Interviewer: What surface does the binder cover on this target, a rhamnose-binding lectin-like protein from Cyprinidae, or possibly one domain of it?

The target sequence is: MLVQKLSWIILLLFLCQHGAEAKRTVACEGKSLRLSCVWGLIKVIKANYGRTDRTTCTYGKPAHQTSNMRCFLGTSLHTMSIRCDGRKSCSVPAVNSVFSNPCVGTYKYLDVHYVCVKKDALRGNQIGASDSVHSDPVTVSKSTWK

The starting design, a 93-residue minibinder, is: SMEYEMRRLREIYRRIDELTDWVNSFKASGYESEELARLDFGLRVIRRNARNIERRIRAGNEEEEEDILEDLEMGDFTLDIVRFMLEEIEANR

Computed backbone of the complex, before any changes:
Amino acid sequence: MLVQKLSWIILLLFLCQHGAEAKRTVACEGKSLRLSCVWGLIKVIKANYGRTDRTTCTYGKPAHQTSNMRCFLGTSLHTMSIRCDGRKSCSVPAVNSVFSNPCVGTYKYLDVHYVCVKKDALRGNQIGASDSVHSDPVTVSKSTWK
Amino acid sequence: SMEYEMRRLREIYRRIDELTDWVNSFKASGYESEELARLDFGLRVIRRNARNIERRIRAGNEEEEEDILEDLEMGDFTLDIVRFMLEEIEANR
């Protein structure tokens, strides 16, 4: 419904009054997903490489490849955060070699929700990385990108 | 059948309640800000939109299923934004 869609858009604009951009972006399997911020830096807040509906990335696909709405990959957020957090832009291929294959036979998509925030709003990454310096070399690299 | 959509909607209501309780805890501690007031009002709008989704699910029109799924995704996304902003308020007080 158009009225309902406008209600969501107006609400997001209201919540993000001072130029913080809230964005959702999708890339079908085989394509690259591009995130970008005109103002601020990327903070990924939600991500899934898989399928959670029957309407996204379905053009030209047989029904049996798009019918599984329970295709989740729990590591998707971590993968996107490592590649994109704290950057002005990033590009991530929506492919099994980057994420792994959560659902054989399902045509997948990479679905990412992110915000564009000031450097100070990335505090969670800074604090967590400082305290967990020895747990993961990738995590240490992430904490030093600032 | 829209059992999946109803399960997702129940989770949205639970998240609305959780975040509303968090807003109220800020108020109870005496914290006030324009940001908090916007989040409080935003949660009320999210709940109104959730009631609209519920009416459409209960109407049972299968032609609307994909539209309903899109609105559920928007509800989830908007709640993620509200939670992020509440975490920012908590970190800065």
């Amino acid at each position: 419904m158009l009225v309902q869609k406008l209600s969501w858009i107006i609400l997001l604009l209201f919540l993000c009054q001072h130029g913080a951009e809230a964005k959702r972006t999708v890339a079908c399997e085989g394509k690259s997903l591009r995130l970008s911020c005109v103002w601020g830096l990327i903070k990924v807040i939600k991500a899934n490489y898989g399928r959670t509906d029957r309407t996204t990335c379905t053009y030209g696909k047989p029904a049996h490849q798009t019918s599984n709405m329970r295709c989740f990959l729990g590591t998707s957020l971590h993968t996107m955060s490592i590649r994109c957090d704290g950057r002005k832009s990033c590009s991530v291929p929506a492919v099994n070699s980057v994420f792994s294959n959560p659902c054989v036979g399902t045509y997948k998509y990479l679905d990412v929700h992110y915000v564009c925030v000031k450097k100070d709003a990335l505090r969670g990454n800074q604090i967590g990385a400082s305290d967990s310096v020895h747990s993961d070399p990738v995590t240490v690299s992430k904490s030093t990108w600032k | 059948s829209m059992e999946y959509e109803m399960r997702r909607l129940r989770e949205i209501y639970r998240r609305i309640d959780e975040l509303t309780d968090w807003v109220n805890s800020f108020k109870a501690s005496g914290y006030e800000s324009e940001e908090l007031a916007r989040l409080d009002f935003g949660l009320r709008v999210i709940r109104r939109n959730a009631r609209n989704i519920e009416r459409r699910i209960r109407a049972g029109n299968e032609e609307e299923e994909e539209d309903i799924l899109e609105d559920l995704e928007m509800g989830d996304f908007t709640l993620d934004i509200v939670r992020f902003m509440l975490e920012e308020i908590e970190a800065n007080r």

Designer: It covers the target's greasy N-terminal helix, including W8, L11, L12, F14 and L15, along with neighbouring strands and loops. Binder helices 2 and 3 make most of the contact. The structures are computed, as is every verdict on whether binding rises, falls or holds; nothing is measured.

Interviewer: Take E65G, in binder helix 3, where the glutamate forms a salt bridge with target R54. Is this mutant predicted to bind more poorly than its parent, the starting design?

Designer: No, about equally, so the parent stays. Glycine makes no lasting contact, which suggests the bridge contributes little.

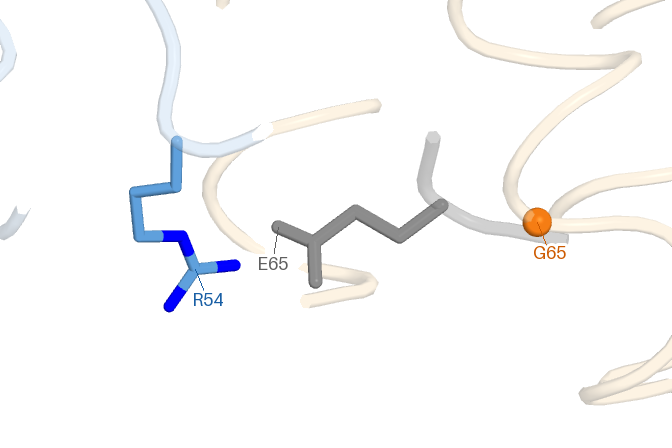
E65G beside target R54, with the old side chain gray, the new one orange and target residues blue. Throughout, dashed lines are the polar contacts of just the one model drawn; only those that persist from model to model count as bonds in the text.

Interviewer: L69E changes a helix 3 leucine with no stable target contact. True or false: the mutant is expected to outperform the parent.

Designer: True, and it becomes the parent. The glutamate lies near target D53, a like charge, which hardly explains a gain. The benefit may be indirect: binder Y4 now meets target M69, and binder D80 hydrogen-bonds to target H113.

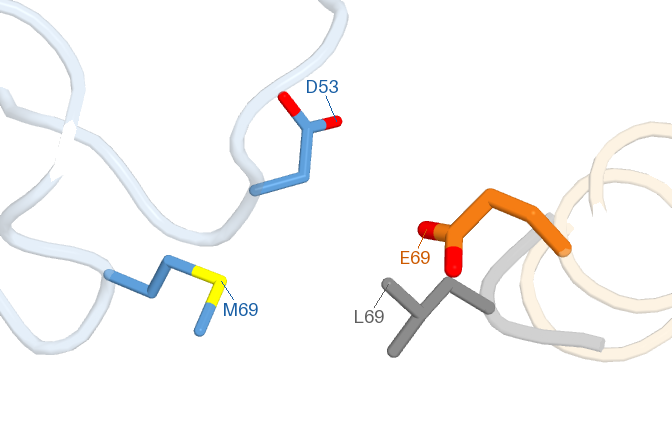
L69E with target D53 and M69.

Interviewer: A91, late in helix 3, has no steady partner on the target. After A91V, does predicted binding go down?

Designer: No, it stays level, and we keep alanine. Valine only grazes target R123, probably too little contact to matter.

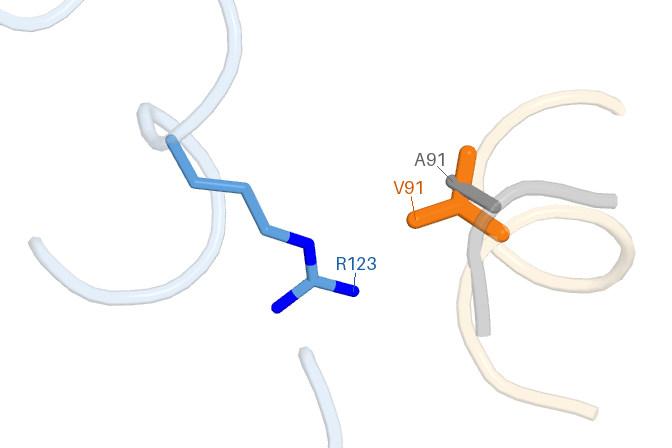
A91V with target R123.

Interviewer: Binder I81, in helix 3, rests against target A22. Is I81V a poorer binder in the model?

Designer: No, a better one, and it carries forward. Valine touches target L12. It is still branched and hydrophobic but one carbon smaller, which may let the helix settle more comfortably.

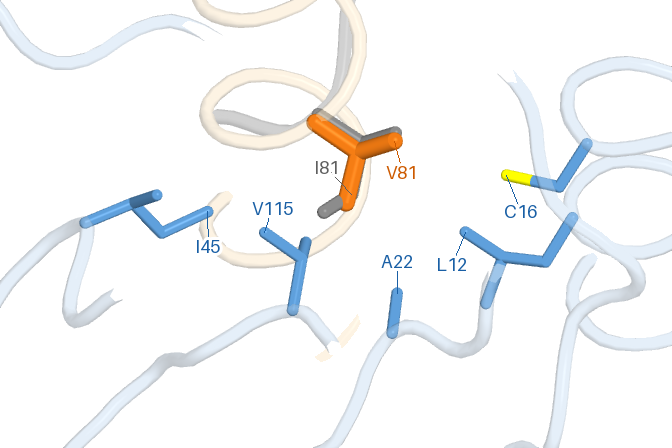
I81V among target L12, C16, A22, I45 and V115.

Interviewer: A turn away, binder F77 contacts target L12, A22, K23, R24 and H113. True or false: F77I should beat the parent.

Designer: False, it is predicted to do far worse, so phenylalanine stays. The mutant has no reliable placement on the target. I infer that a short, branched side chain cannot fill the space the flat ring occupies.

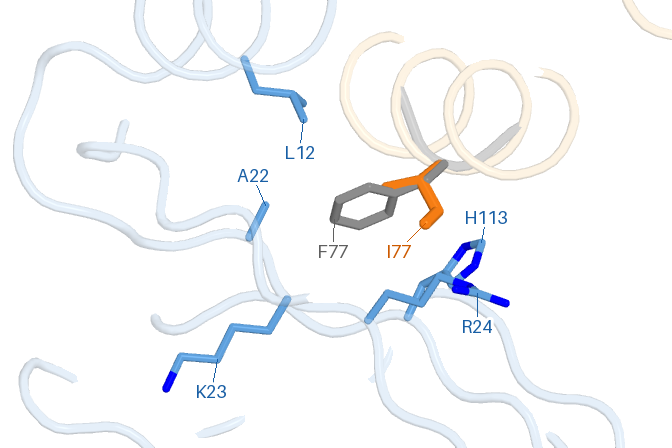
F77I laid onto the parent's pose, with target L12, A22, K23, R24 and H113.

Interviewer: In helix 1, binder Y4 hydrogen-bonds to the backbone of target T52 and touches D53 and M69. Does Y4W lower the computed binding?

Designer: No, it raises it, and this is the new parent. Tryptophan lies against target M69 and R70, and its broader ring may cover those long side chains better. Binder E69 also gains a hydrogen bond to target T55.

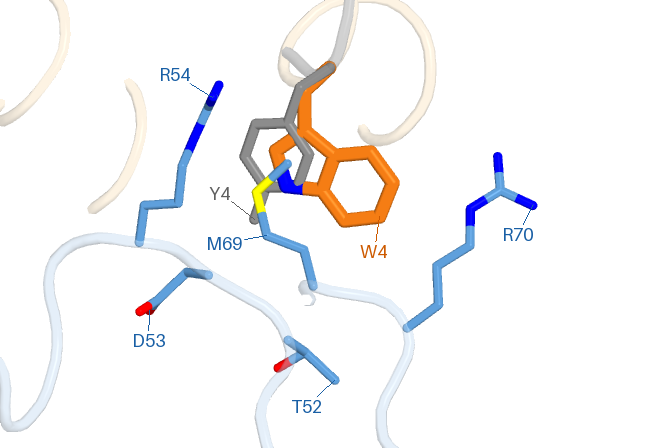
Y4W with target T52, D53, R54, M69 and R70.

Interviewer: Binder V81 now sits against target L12 and A22. Is V81P expected to be a poorer binder?

Designer: Yes, far poorer, and it is dropped. No trustworthy pose emerges. Proline lacks the backbone NH that a helix needs for hydrogen bonding, so it probably distorts helix 3 within the interface.

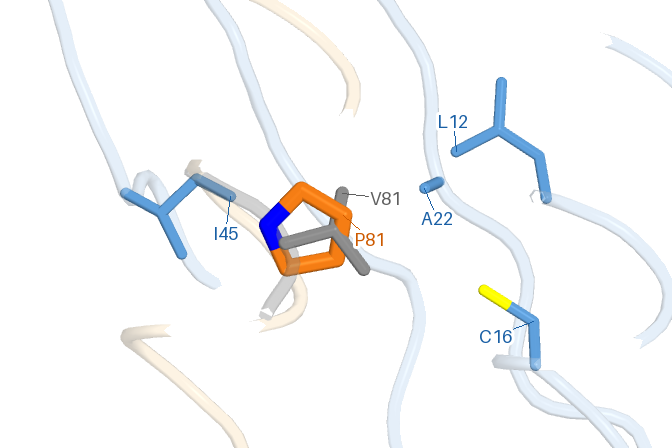
V81P laid onto the parent's pose, with target L12, C16, A22 and I45.

Interviewer: Binder D80, in helix 3, has a salt bridge to target K46 and a hydrogen bond to H113. True or false: D80S comes out ahead in the prediction.

Designer: True, and we keep it. Serine retains the bond to target H113 and fits against I45 and K46, while binder D76 takes over the salt bridge. A small, neutral polar group may be easier to bury here than a carboxylate.

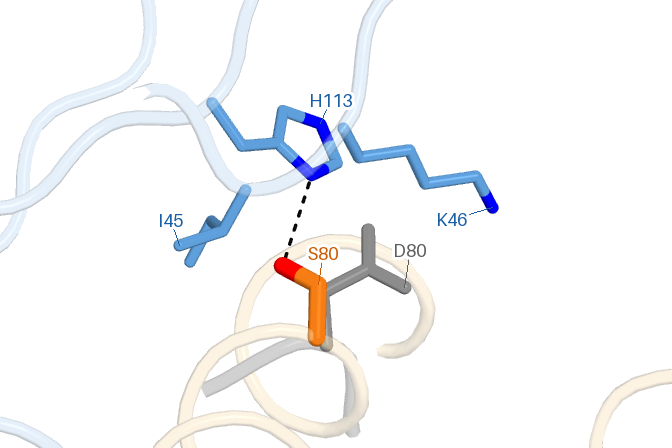
D80S with target I45, K46 and H113.

Interviewer: Binder E69 currently touches target D53 and T55, hydrogen-bonding to the latter. With E69L, does modelled binding fall?

Designer: Yes, it falls, so glutamate remains. Leucine reaches target M69 but cannot make the hydrogen bond. Both comparisons favor glutamate, suggesting that this loop suits a polar partner despite the nearby like charge.

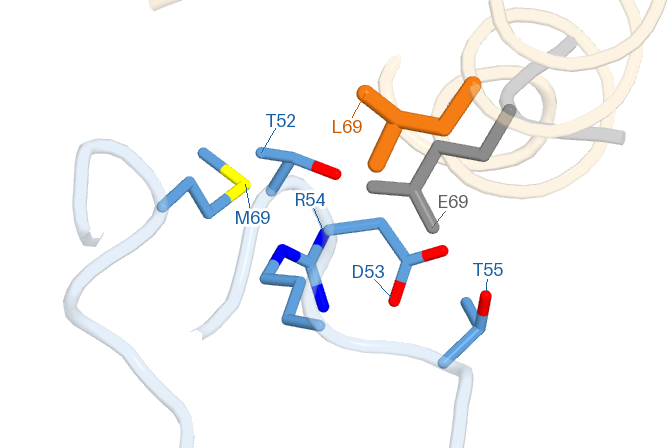
E69L with target T52, D53, R54, T55 and M69.

Interviewer: Binder F84, in helix 3, covers target I45, V115 and V117. Is F84Q predicted to bind less well?

Designer: Yes, much less well, and the parent stands. Glutamine finds no stable contact, the binder shifts, and its W4 loses hold of target T52, M69 and R70. That hydrophobic patch on the strands seems to need a nonpolar cover.

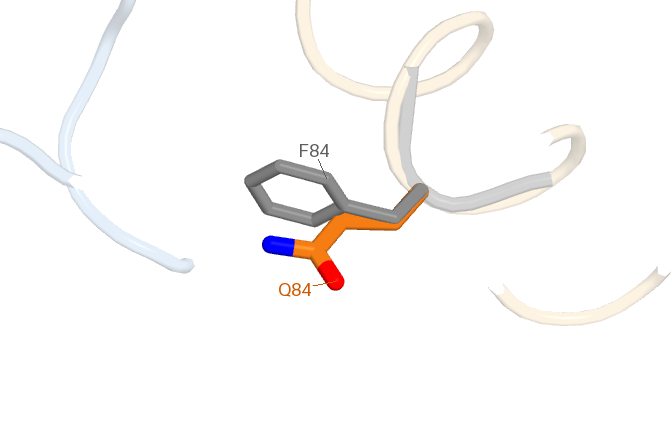
F84Q with the parent laid onto the new pose, where no target residue is close enough to draw.

Interviewer: Back to binder F77, amid target L12, A22, K23, R24 and H113. True or false: F77Y would outperform the parent in the model.

Designer: False, it falls far behind and is discarded. The pose moves, leaving tyrosine against target L12 and W39. The original site apparently has no room, or no partner, for an added hydroxyl.

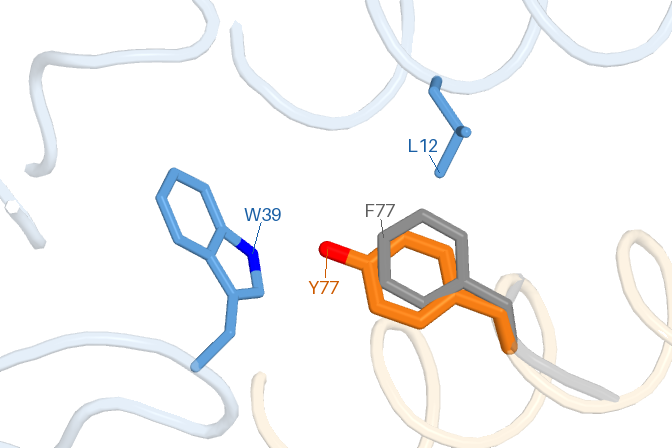
F77Y with the parent laid onto the new pose, showing target L12 and W39.

Interviewer: And F77M, replacing the same ring in the same site? Does predicted binding go down?

Designer: Yes, steeply, so F77 stays. Methionine keeps target R24 and H113 but loses L12, A22 and K23. Taken with isoleucine and tyrosine, this suggests the site needs phenylalanine's particular shape, beyond hydrophobicity or aromaticity alone.

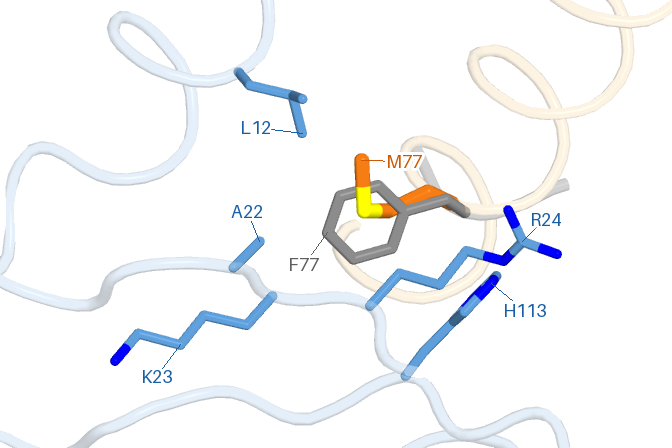
F77M with target L12, A22, K23, R24 and H113.

Interviewer: Binder D67, early in helix 3, touches target M1. Is D67Y a poorer binder by prediction?

Designer: No, an equivalent one, and it is not adopted. Tyrosine touches the same methionine. The target's chain end is probably too loose to reward a larger side chain.

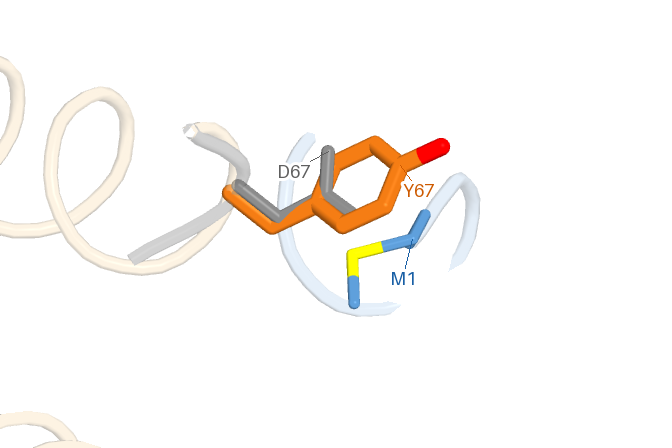
D67Y with target M1.

Interviewer: Binder W4 now hydrogen-bonds to the backbone of target T52 and contacts M69, R70 and F72. True or false: W4Y is expected to do better.

Designer: False, it does worse, and tryptophan is retained. Tyrosine keeps the backbone bond and touches target T52, D53 and M69, but misses R70 and F72. Since both rings can make that bond, tryptophan's wider reach is the likelier advantage.

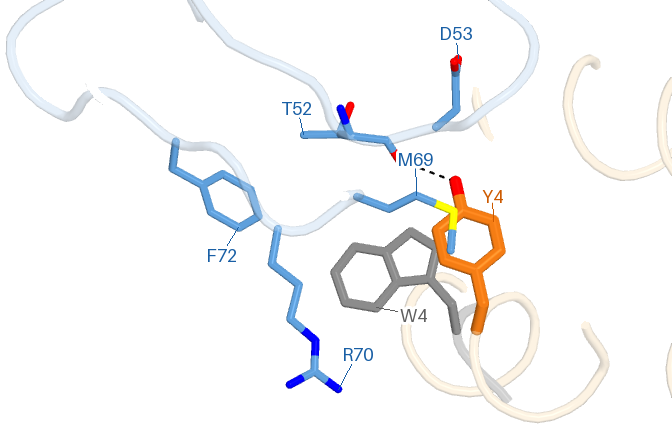
W4Y with target T52, D53, M69, R70 and F72.

Interviewer: V81Y replaces the binder valine next to target L12 and A22. Does computed binding drop?

Designer: Yes, sharply, so valine stays. Tyrosine reaches target L15, C16, A20, A22 and V115, and hydrogen-bonds to the L15 backbone. But binder M85 loses target L15 and C16, so the ring seems to crowd out a neighbour. This fits the preference for valine over isoleucine: extra bulk appears costly here.

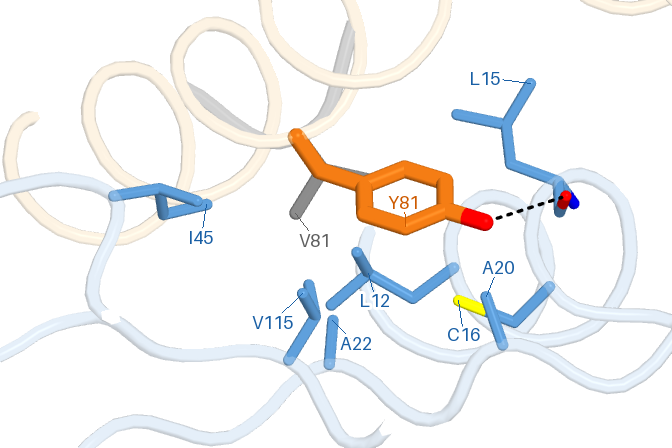
V81Y among target L12, L15, C16, A20, A22, I45 and V115.

Interviewer: Binder G75, in helix 3, just brushes target W8. Is G75Q modelled as a poorer binder?

Designer: No, about the same, and the parent is unchanged. Glutamine leans on target W8, but binder I46 loses its contact with that ring, so the effects may cancel.

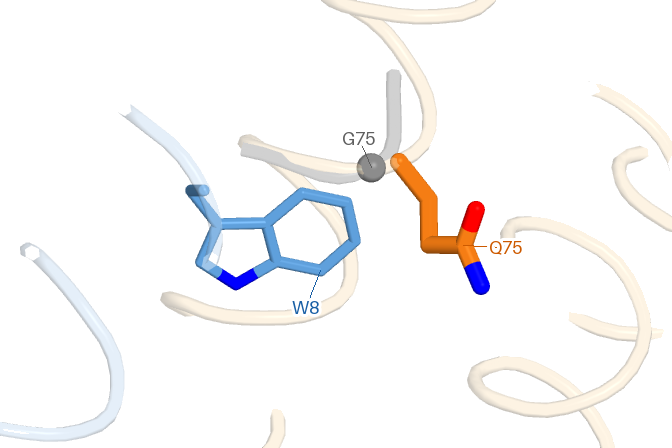
G75Q with target W8.

Interviewer: In helix 2, binder R38 lies along target F14 and Q17 and hydrogen-bonds to Q17. True or false: R38W wins the predicted comparison.

Designer: False, it loses by a wide margin, and arginine stays. Tryptophan touches target F14 and H18 but gives up Q17, while binder F41 comes off target F14. The rigid ring probably disrupts packing that a flexible arginine allows.

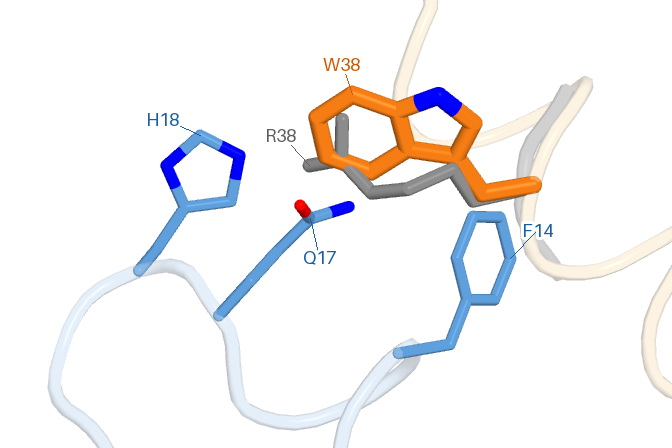
R38W with target F14, Q17 and H18.

Interviewer: Binder E73, in helix 3, forms a salt bridge with target R24, near the like charges of D53 and D111. After E73D, does predicted binding go down?

Designer: No, it goes up, and the mutation is kept. Aspartate has the same partners, so the contacts don't explain the gain. A shorter side chain might hold the bridge with less loss of flexibility, but that is conjecture.

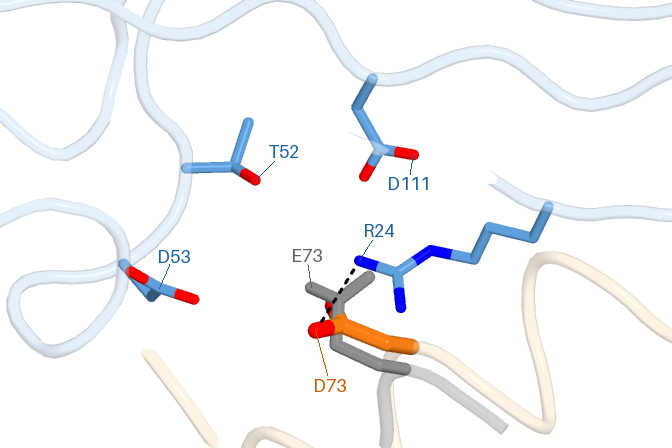
E73D with target R24, T52, D53 and D111.

Interviewer: Which design is best overall?

Designer: That E73D mutant, which also carries Y4W, L69E, D80S and I81V. It is predicted to bind far better than the start, with a confidently modelled interface.

Its sequence is: SMEWEMRRLREIYRRIDELTDWVNSFKASGYESEELARLDFGLRVIRRNARNIERRIRAGNEEEEEDIEEDLDMGDFTLSVVRFMLEEIEANR

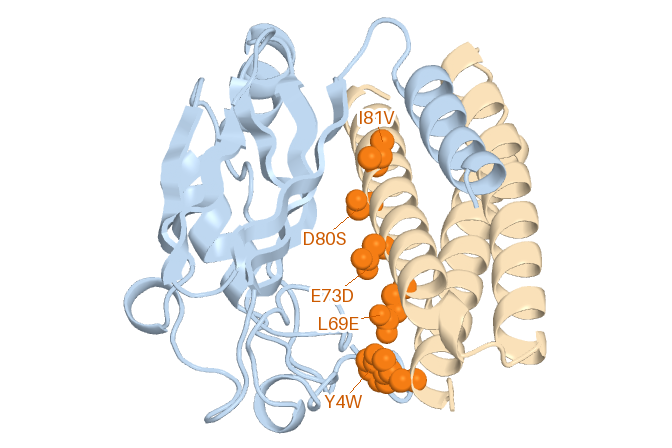
The whole final complex, target pale blue and binder pale orange, with side chains that differ from the start as orange spheres.

Interviewer: So what does this target want from a binder?

Designer: The predictions favor a closely fitted hydrophobic face on binder helix 3: phenylalanine at 77 between target L12, R24 and H113, a compact valine at 81, and phenylalanine at 84 over target I45, V115 and V117. Binder F41, V45, I46, M74, T78 and M85 line the target's N-terminal helix, though none is mutated here.

Around that core, they favor tryptophan at binder position 4 for the target's loops, arginine at 38 beside target F14 and Q17, glutamate at 69 near target T55, aspartate at 73 for target R24, and serine at 80 for target H113. Binder positions 65, 67, 75 and 91 tolerate the mutations tried.

They argue against swapping F77 even for close relatives, putting a polar group at 84, proline at 81, or bulky rings at 38 and 81. On this surface, a larger side chain is a poor trade when it displaces its neighbours.